Q: What is the target?

A: An XRE-family helix-turn-helix domain from a DNA-binding transcriptional regulator of Bacillaceae.

Q: The target's sequence is: MENNKTIKIGRLLAKVRSVKRLSQEDVEWASHISRKTISNLENDEQIPNLYTFGKLAKALGMKPSDLLIEIEKNTNYLLVIDQETEEKD

The starting design, a 71-residue minibinder, is: SSEDEEDFDFLEALRIFAKNGYSMRDLARLWERFERDLADDDDDDEDDDERERRFNRRFRRFIDDFLRANS

Predicted starting complex, target first:
């Protein structure tokens, strides 16, 4: 696993969607999140709020809690959070 | 503070949890509890934008209550 100093959940989201054989259109229909937003999320151009995250997980056939666990396994999110805290000062 | 709720995103939730010594798994467990407490009567007459804002506000409040009770 590479050294990730920035949380990048977009590729994980796209991977989960692809493994489940869902198009972005399928996720849009199930979640009511636009395809543009789904694309932005999968390309790390946008960070979802909690409502959007929950709807996205359910559209992928997962509990939001399960998707969080996948993110924990696949990211070094604590390093990213520390950098963002420093920037707020 | 409630004035920061407008941009309460996924990373802010993670940051709050990490700063308080909680893991992603703790957030995952809290999310399951939050959804059980919300029950199923979330089909009020709100449009989607208002439903989103209400969800985020309630979840933020739920996180704050959890942190306060476990501090």
């Amino acid at each position: 696993m590479e050294n990730n100093k920035t949380i990048k959940i977009g590729r994980l989201l796209a991977k989960v969607r692809s493994v489940k054989r869902l198009s972005q259109e399928d996720v849009e229909w199930a979640s009511h999140i636009s395809r543009k937003t789904i694309s932005n999320l999968e390309n790390d151009e946008q960070i979802p709020n909690l409502y959007t995250f929950g709807k996205l997980a359910k559209a992928l056939g997962m509990k939001p809690s399960d998707l969080l666990i996948e993110i924990e396994k696949n990211t070094n999110y604590l390093l990213v959070i520390d950098q963002e805290t420093e920037e707020k000062d | 503070s409630s004035e920061d709720e407008e941009d309460f995103d996924f990373l802010e939730a993670l940051r709050i949890f990490a700063k308080n010594g909680y893991s992603m798994r703790d957030l995952a467990r809290l999310w399951e509890r939050f959804e059980r407490d919300l029950a199923d009567d979330d089909d009020d007459d709100e449009d989607d934008d208002e439903r989103e804002r209400r969800f985020n506000r309630r979840f933020r409040r739920f996180i704050d209550d959890f942190l306060r009770a476990n501090s």

Where does it sit?

A: Against a largely hydrophobic surface that includes the target's Leu50, Tyr51, Phe53 and Leu68, bordered by loops and charged side chains. All structures and binding effects here are computed, not measured.

Q: Does the first step, L11Q/E52M, improve the binder's affinity?

A: Yes, predicted affinity improves, and this becomes the current lead. In the binder's first helix, Leu11 touched only the target's Ile47. Gln11 adds hydrogen bonds to the target's Glu84 and the backbone of Lys5 and Ile7, plausibly because its amide can both donate and accept. Met52, in the third helix, gives up a hydrogen bond to the target's Asn49 but stays against it and Tyr51.

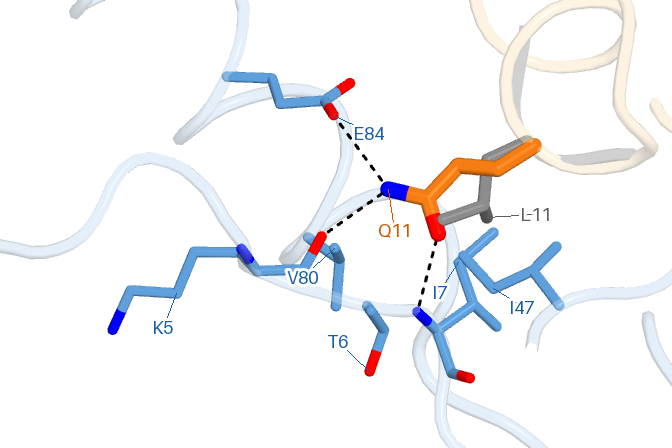
L11Q beside target Lys5, Ile7, Ile47 and Glu84, with the old side chain gray, the new one orange and the target blue. The close-ups each come from a single predicted structure, whose polar contacts are dashed; the text counts only contacts that most of the models share.

Q: Would M24I/F55T outcompete the current lead?

A: Plausibly not; the predictions are evenly matched. Ile24, in the second helix, keeps methionine's contacts with the target's Leu68, Ile71, Glu72 and Tyr77. The smaller Thr55, in the third, reaches the target's Tyr51 but no longer Leu50, and the binder's Asp48 loses its polar links.

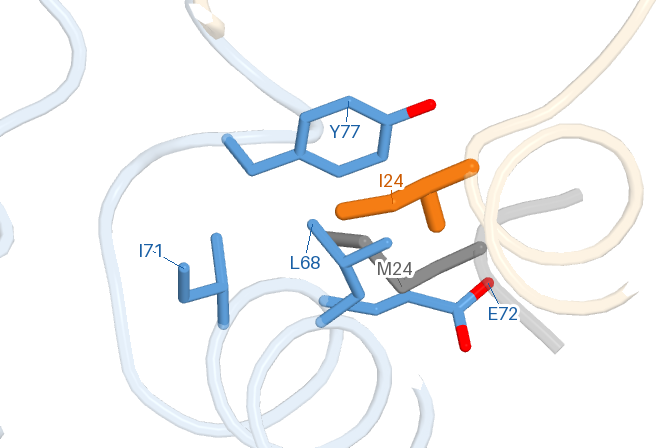
M24I with target Leu68, Ile71, Glu72 and Tyr77.

Q: Is R15Y/A28L/R51L predicted to bind more strongly?

A: No, it appears to bind far more weakly, and cannot be placed reliably on the target. Each helix carries a change: Arg15 lay against the target's Ile81, Ala28 against Ser65 and Leu68, and Arg51 against Tyr51. Leucine may be too bulky for alanine's space, but no change is isolated.

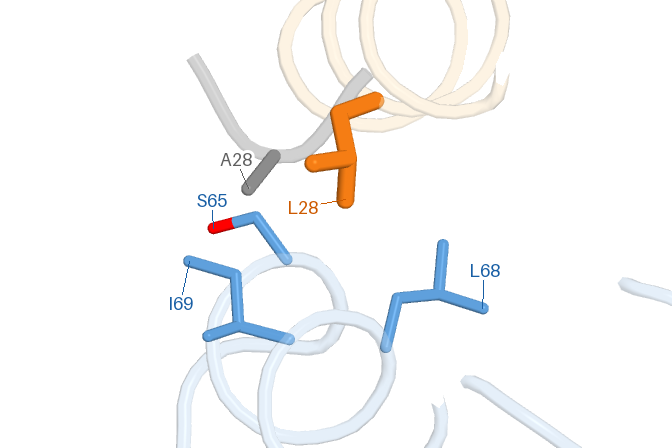
A28L with target Ser65, Leu68 and Ile69.

Q: Can you tell me whether D9T/M52E improves affinity?

A: No, predicted affinity is steady. Thr9, in the binder's opening loop, meets the target's Ile47 as aspartate did, and Glu52 recovers its hydrogen bond to the target's Asn49. Since undoing Met52 costs nothing apparent here, Gln11 probably supplied the earlier gain.

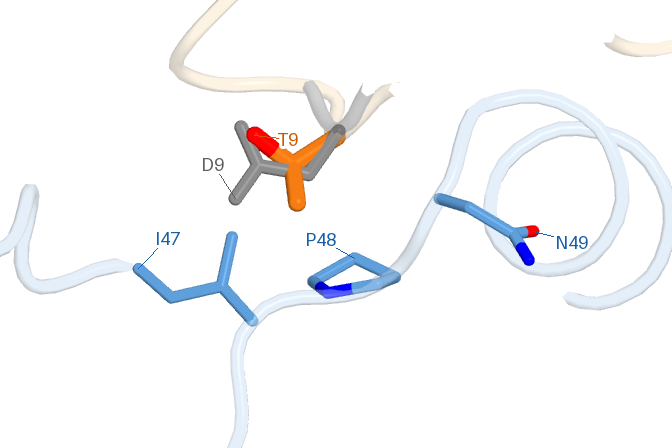
D9T with target Ile47, Pro48 and Asn49.

Q: Would E35D/F55Y beat the current lead?

A: Plausibly not; they look level in the models. Shortening Glu35 in the second helix loses a salt bridge to the target's Lys58, leaving only a brush with Pro64. Tyr55 preserves the ring's contacts with the target's Leu50 and Tyr51. The bridge seems dispensable, though a new hydrogen bond from the binder's Asn56 to the Leu50 backbone may compensate.

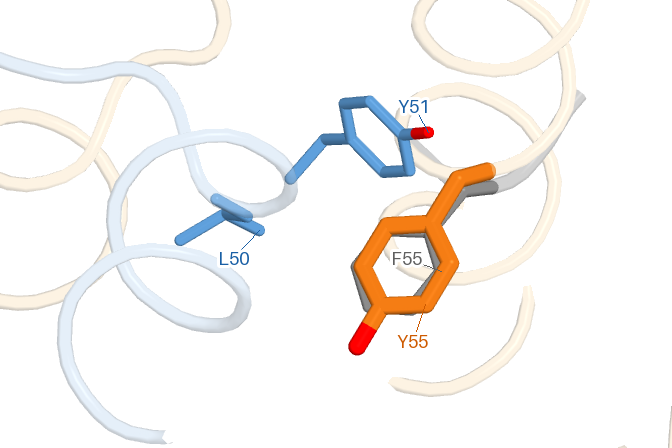
F55Y with target Leu50 and Tyr51.

Q: Is D9T/F10L/D44E expected to bind more strongly?

A: Yes, it appears to, and it becomes the current lead. Phe10, in the first helix, contacted the target's Ile9, Pro48, Phe53, Leu68 and Ile71. Leu10 keeps the backbone hydrogen bond with Pro48 and settles against Leu50 and Phe53. Thr9 still meets the target's Ile47, and loop position 44 has no lasting contact either way. Leucine may fit more comfortably, but it is not tested alone, and the contacts do not explain the gain.

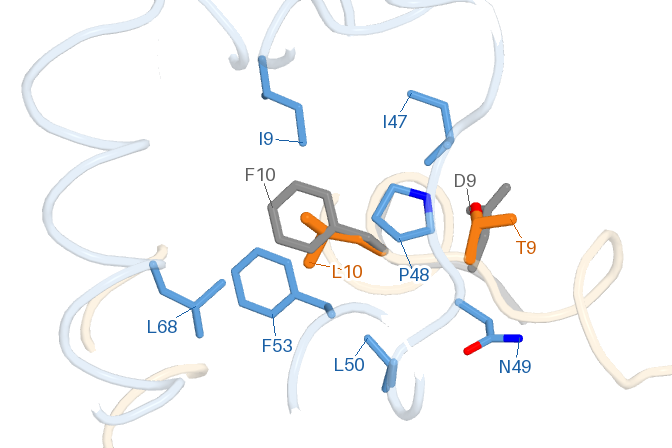
F10L and D9T with target Ile47, Pro48, Leu50, Phe53 and Leu68.

Q: Does E5A/W31Y/D42P improve affinity?

A: No, computed affinity holds steady. In the second helix, Trp31 covered the target's Leu50, Phe53, Gly54, Pro64 and Leu68. Tyr31 loses Phe53 but hydrogen-bonds to the backbone of Leu50 and Gly54, perhaps an even trade. The binder's Glu32 also lets go of the target's Ser65. Ala5 and Pro42, both in loops, make no lasting contact.

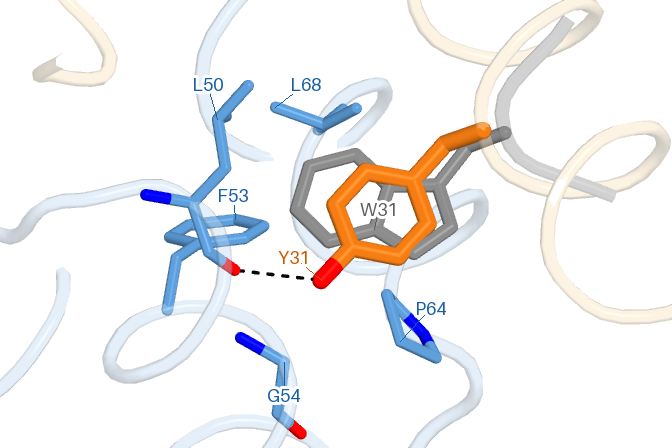
W31Y with target Leu50, Phe53, Gly54, Pro64 and Leu68.

Q: Would E32D/D48E outcompete the current lead?

A: Plausibly not; they are predicted to tie. Asp32, in the second helix, retains a hydrogen bond to the target's Ser65 and adds a salt bridge with Lys63. Glu48, in the third, preserves the hydrogen bond to the target's Tyr51 and the salt bridge with Lys55. Either length of acid seems to serve.

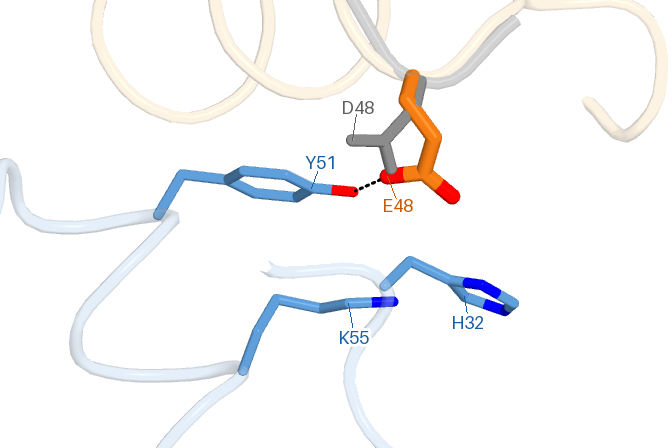
D48E with target His32, Tyr51 and Lys55.

Q: Is E5A/W31Y, without the proline, predicted to bind more strongly?

A: No, it appears comparable. Tyr31 again exchanges its Phe53 contact for hydrogen bonds to the target's backbone, and Ala5 drops only a faint touch on the target's Asn49. The binder's Glu32 holds Ser65 this time, with no evident benefit.

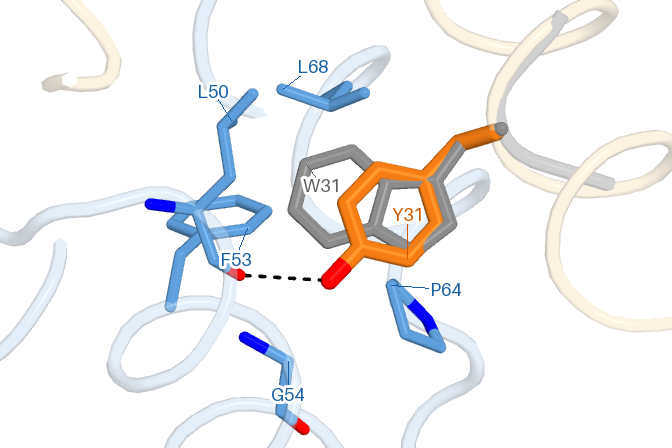
W31Y among target Leu50, Phe53, Gly54, Pro64 and Leu68.

Q: Does D7N/E32D raise affinity?

A: No, modelled affinity stays level. Position 7, in the opening loop, has no settled partner before or after. Asp32 again keeps the target's Ser65 and pairs with Lys63, so that extra bridge seems worth little, perhaps because water competes for exposed charges.

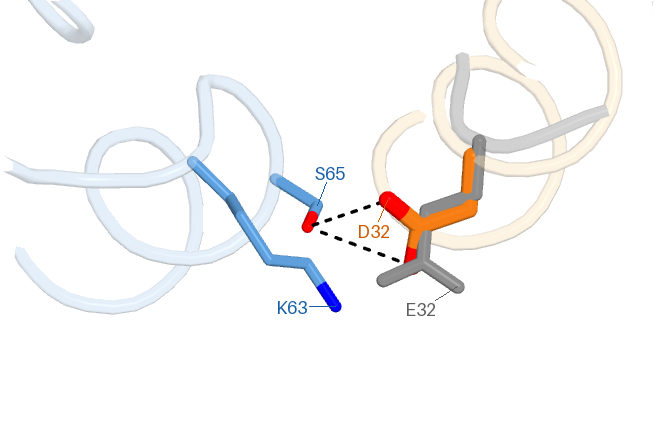
E32D with target Lys63 and Ser65.

Q: Would L14A/D48E win against the current lead?

A: Plausibly not; the predictions are about equal. Ala14, in the first helix, still reaches the target's Tyr77, suggesting that leucine's bulk is unnecessary. Glu48 again maintains the links to the target's Tyr51 and Lys55.

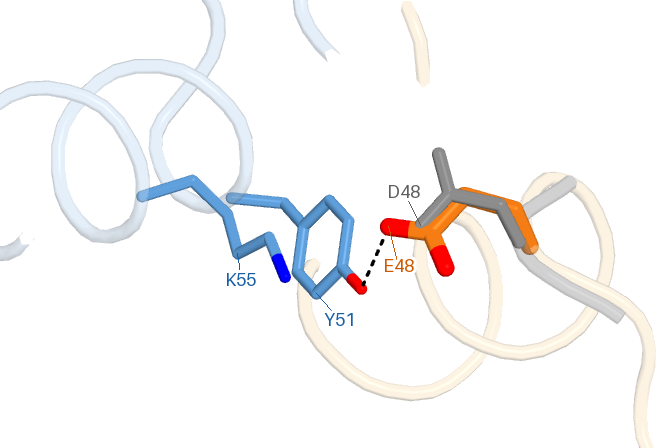
D48E with target Tyr51 and Lys55.

Q: Is L27E/F55Y predicted to bind more strongly?

A: No, it appears to bind more weakly. Leu27, in the second helix, rested against the target's Leu68, whereas Glu27 brings a negative charge near the target's Glu72. The binder's Met24 also loses Leu68 and Ile71. Tyr55 keeps its ring contacts and was tolerated earlier, so repulsion and lost hydrophobic contact at 27 are the likelier cause.

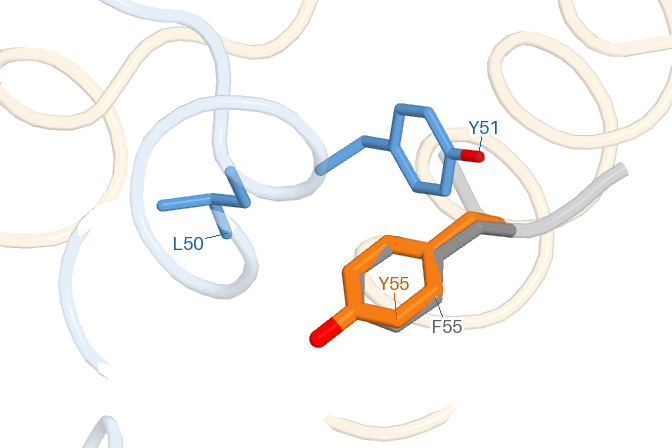
F55Y beside target Leu50 and Tyr51.

Q: Does L10E/A13I/R25K improve affinity?

A: No, predicted affinity drops sharply. Glu10 loses the backbone hydrogen bond and puts a charge among the target's Pro48, Phe53 and Leu68, which is probably costly. Ile13, in the first helix, touches the target's Leu50 as alanine did. Lys25, in the second, loses arginine's contact with the target's Ile69 and its salt bridge with Glu72. Any of these may contribute.

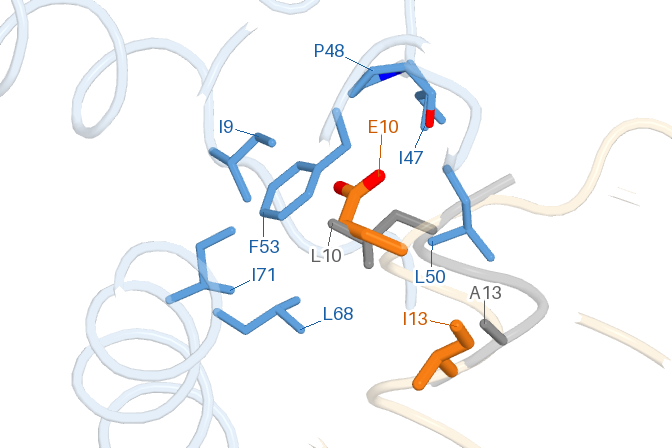
L10E and A13I with target Pro48, Leu50, Phe53 and Leu68.

Q: Would A13S/F55T outcompete the current lead?

A: No, it is predicted to lose. Ser13 only grazes the target's Leu50, Thr55 leaves it altogether, and the binder's Asp48 parts from the target's Tyr51. Thr55 was tolerated in an earlier step, so the cost may come from serine or from uncovering Leu50 at both positions together.

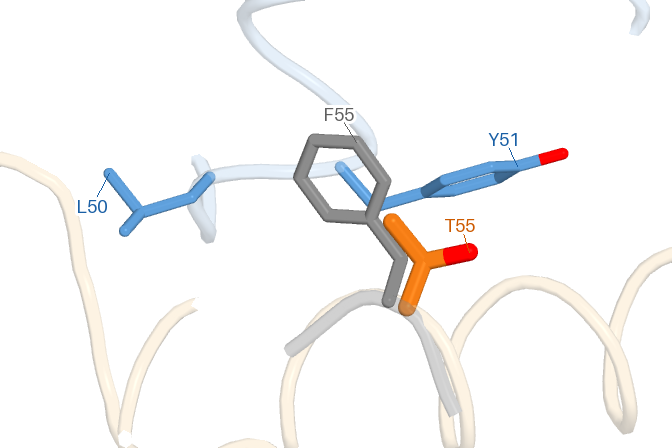
F55T with target Leu50 and Tyr51.

Q: Is F8Y/D48L/F59L expected to bind more strongly?

A: No, it appears to bind much more weakly. Tyr8 in the opening loop and Leu59 in the third helix both stay against the target's Leu50, with Tyr8 adding a backbone hydrogen bond. Leu48 abandons the target's Tyr51 and Lys55 for His32. Losing the acid is a suspect, but its links also vanished with M24I/F55T at no evident cost, so they cannot alone explain this.

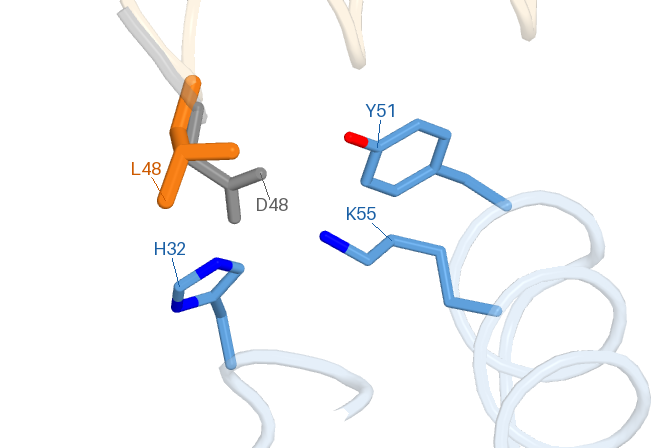
D48L with target His32, Tyr51 and Lys55.

Q: Does T9A/R15Q/M24P improve affinity?

A: No, computed affinity is about the same. Ala9 only skims the target's loop around Ile47. Gln15 trades a salt bridge with the target's Glu84 for contact with Val80. Pro24 retains the target's Glu72 and Tyr77 but loses Leu68 and Ile71. The contacts do not explain why this costs so little.

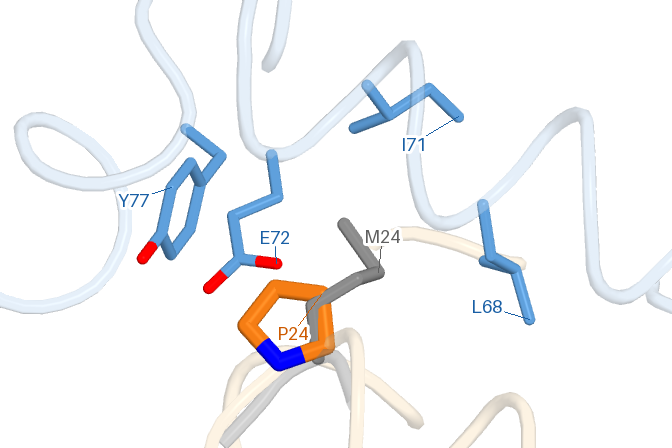
M24P with target Leu68, Ile71, Glu72 and Tyr77.

Q: Would E5A/R51E beat the current lead?

A: Plausibly not; the models put them level. Ala5 again has no lasting contact. Glu51 lies against the target's Tyr51 as arginine did and adds a hydrogen bond, while the binder's Asp48 loses Tyr51 and Lys55. One acid may be partly standing in for the other.

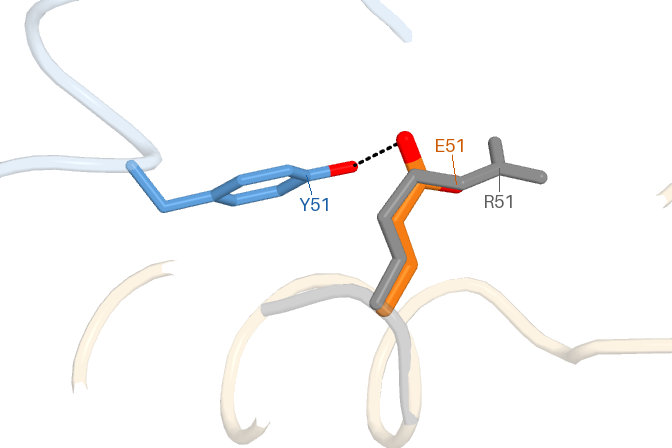
R51E with target Tyr51.

Q: Which design is best overall?

A: The one carrying L11Q/E52M and D9T/F10L/D44E. It is predicted to bind far better than the start, with a confidently modelled interface.

Its sequence is: SSEDEEDFTLQEALRIFAKNGYSMRDLARLWERFERDLADDDDEDEDDDERMRRFNRRFRRFIDDFLRANS

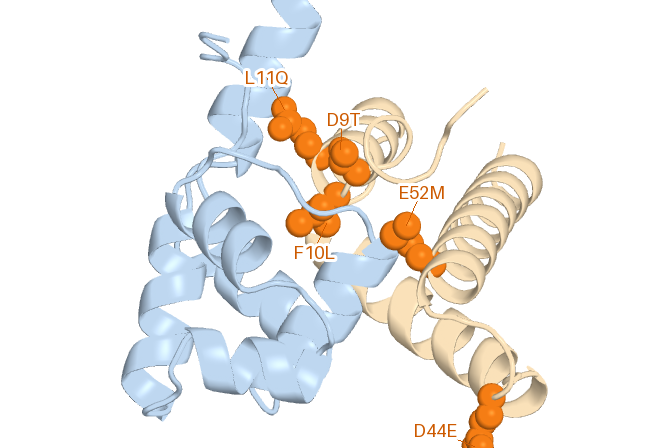
The final complex, target pale blue and binder pale orange, with side chains that differ from the start as orange spheres.

Q: What does this target want from a binder?

A: The predictions favor a hydrophobic center with polar edges. The target's Leu50 is surrounded by the binder's Phe8, Leu10, Ala13, Trp31, Phe55 and Phe59, while Leu68 meets Met24, Leu27, Ala28 and Trp31. The preferred choices appear to be leucine at 10, glutamine at 11 to bond with the target's backbone, a nonpolar side chain at 27, and tryptophan or tyrosine at 31. Either acid works at 32, near the target's Ser65, and at 48, near Tyr51 and Lys55. Binder positions 9, 14, 24 and 52 look tolerant.

The models disfavor acids at 10 or 27, and stripping cover from Leu50 at both 13 and 55. Leucine at 28 or 48 also warrants caution, although each of these warnings comes from combined changes.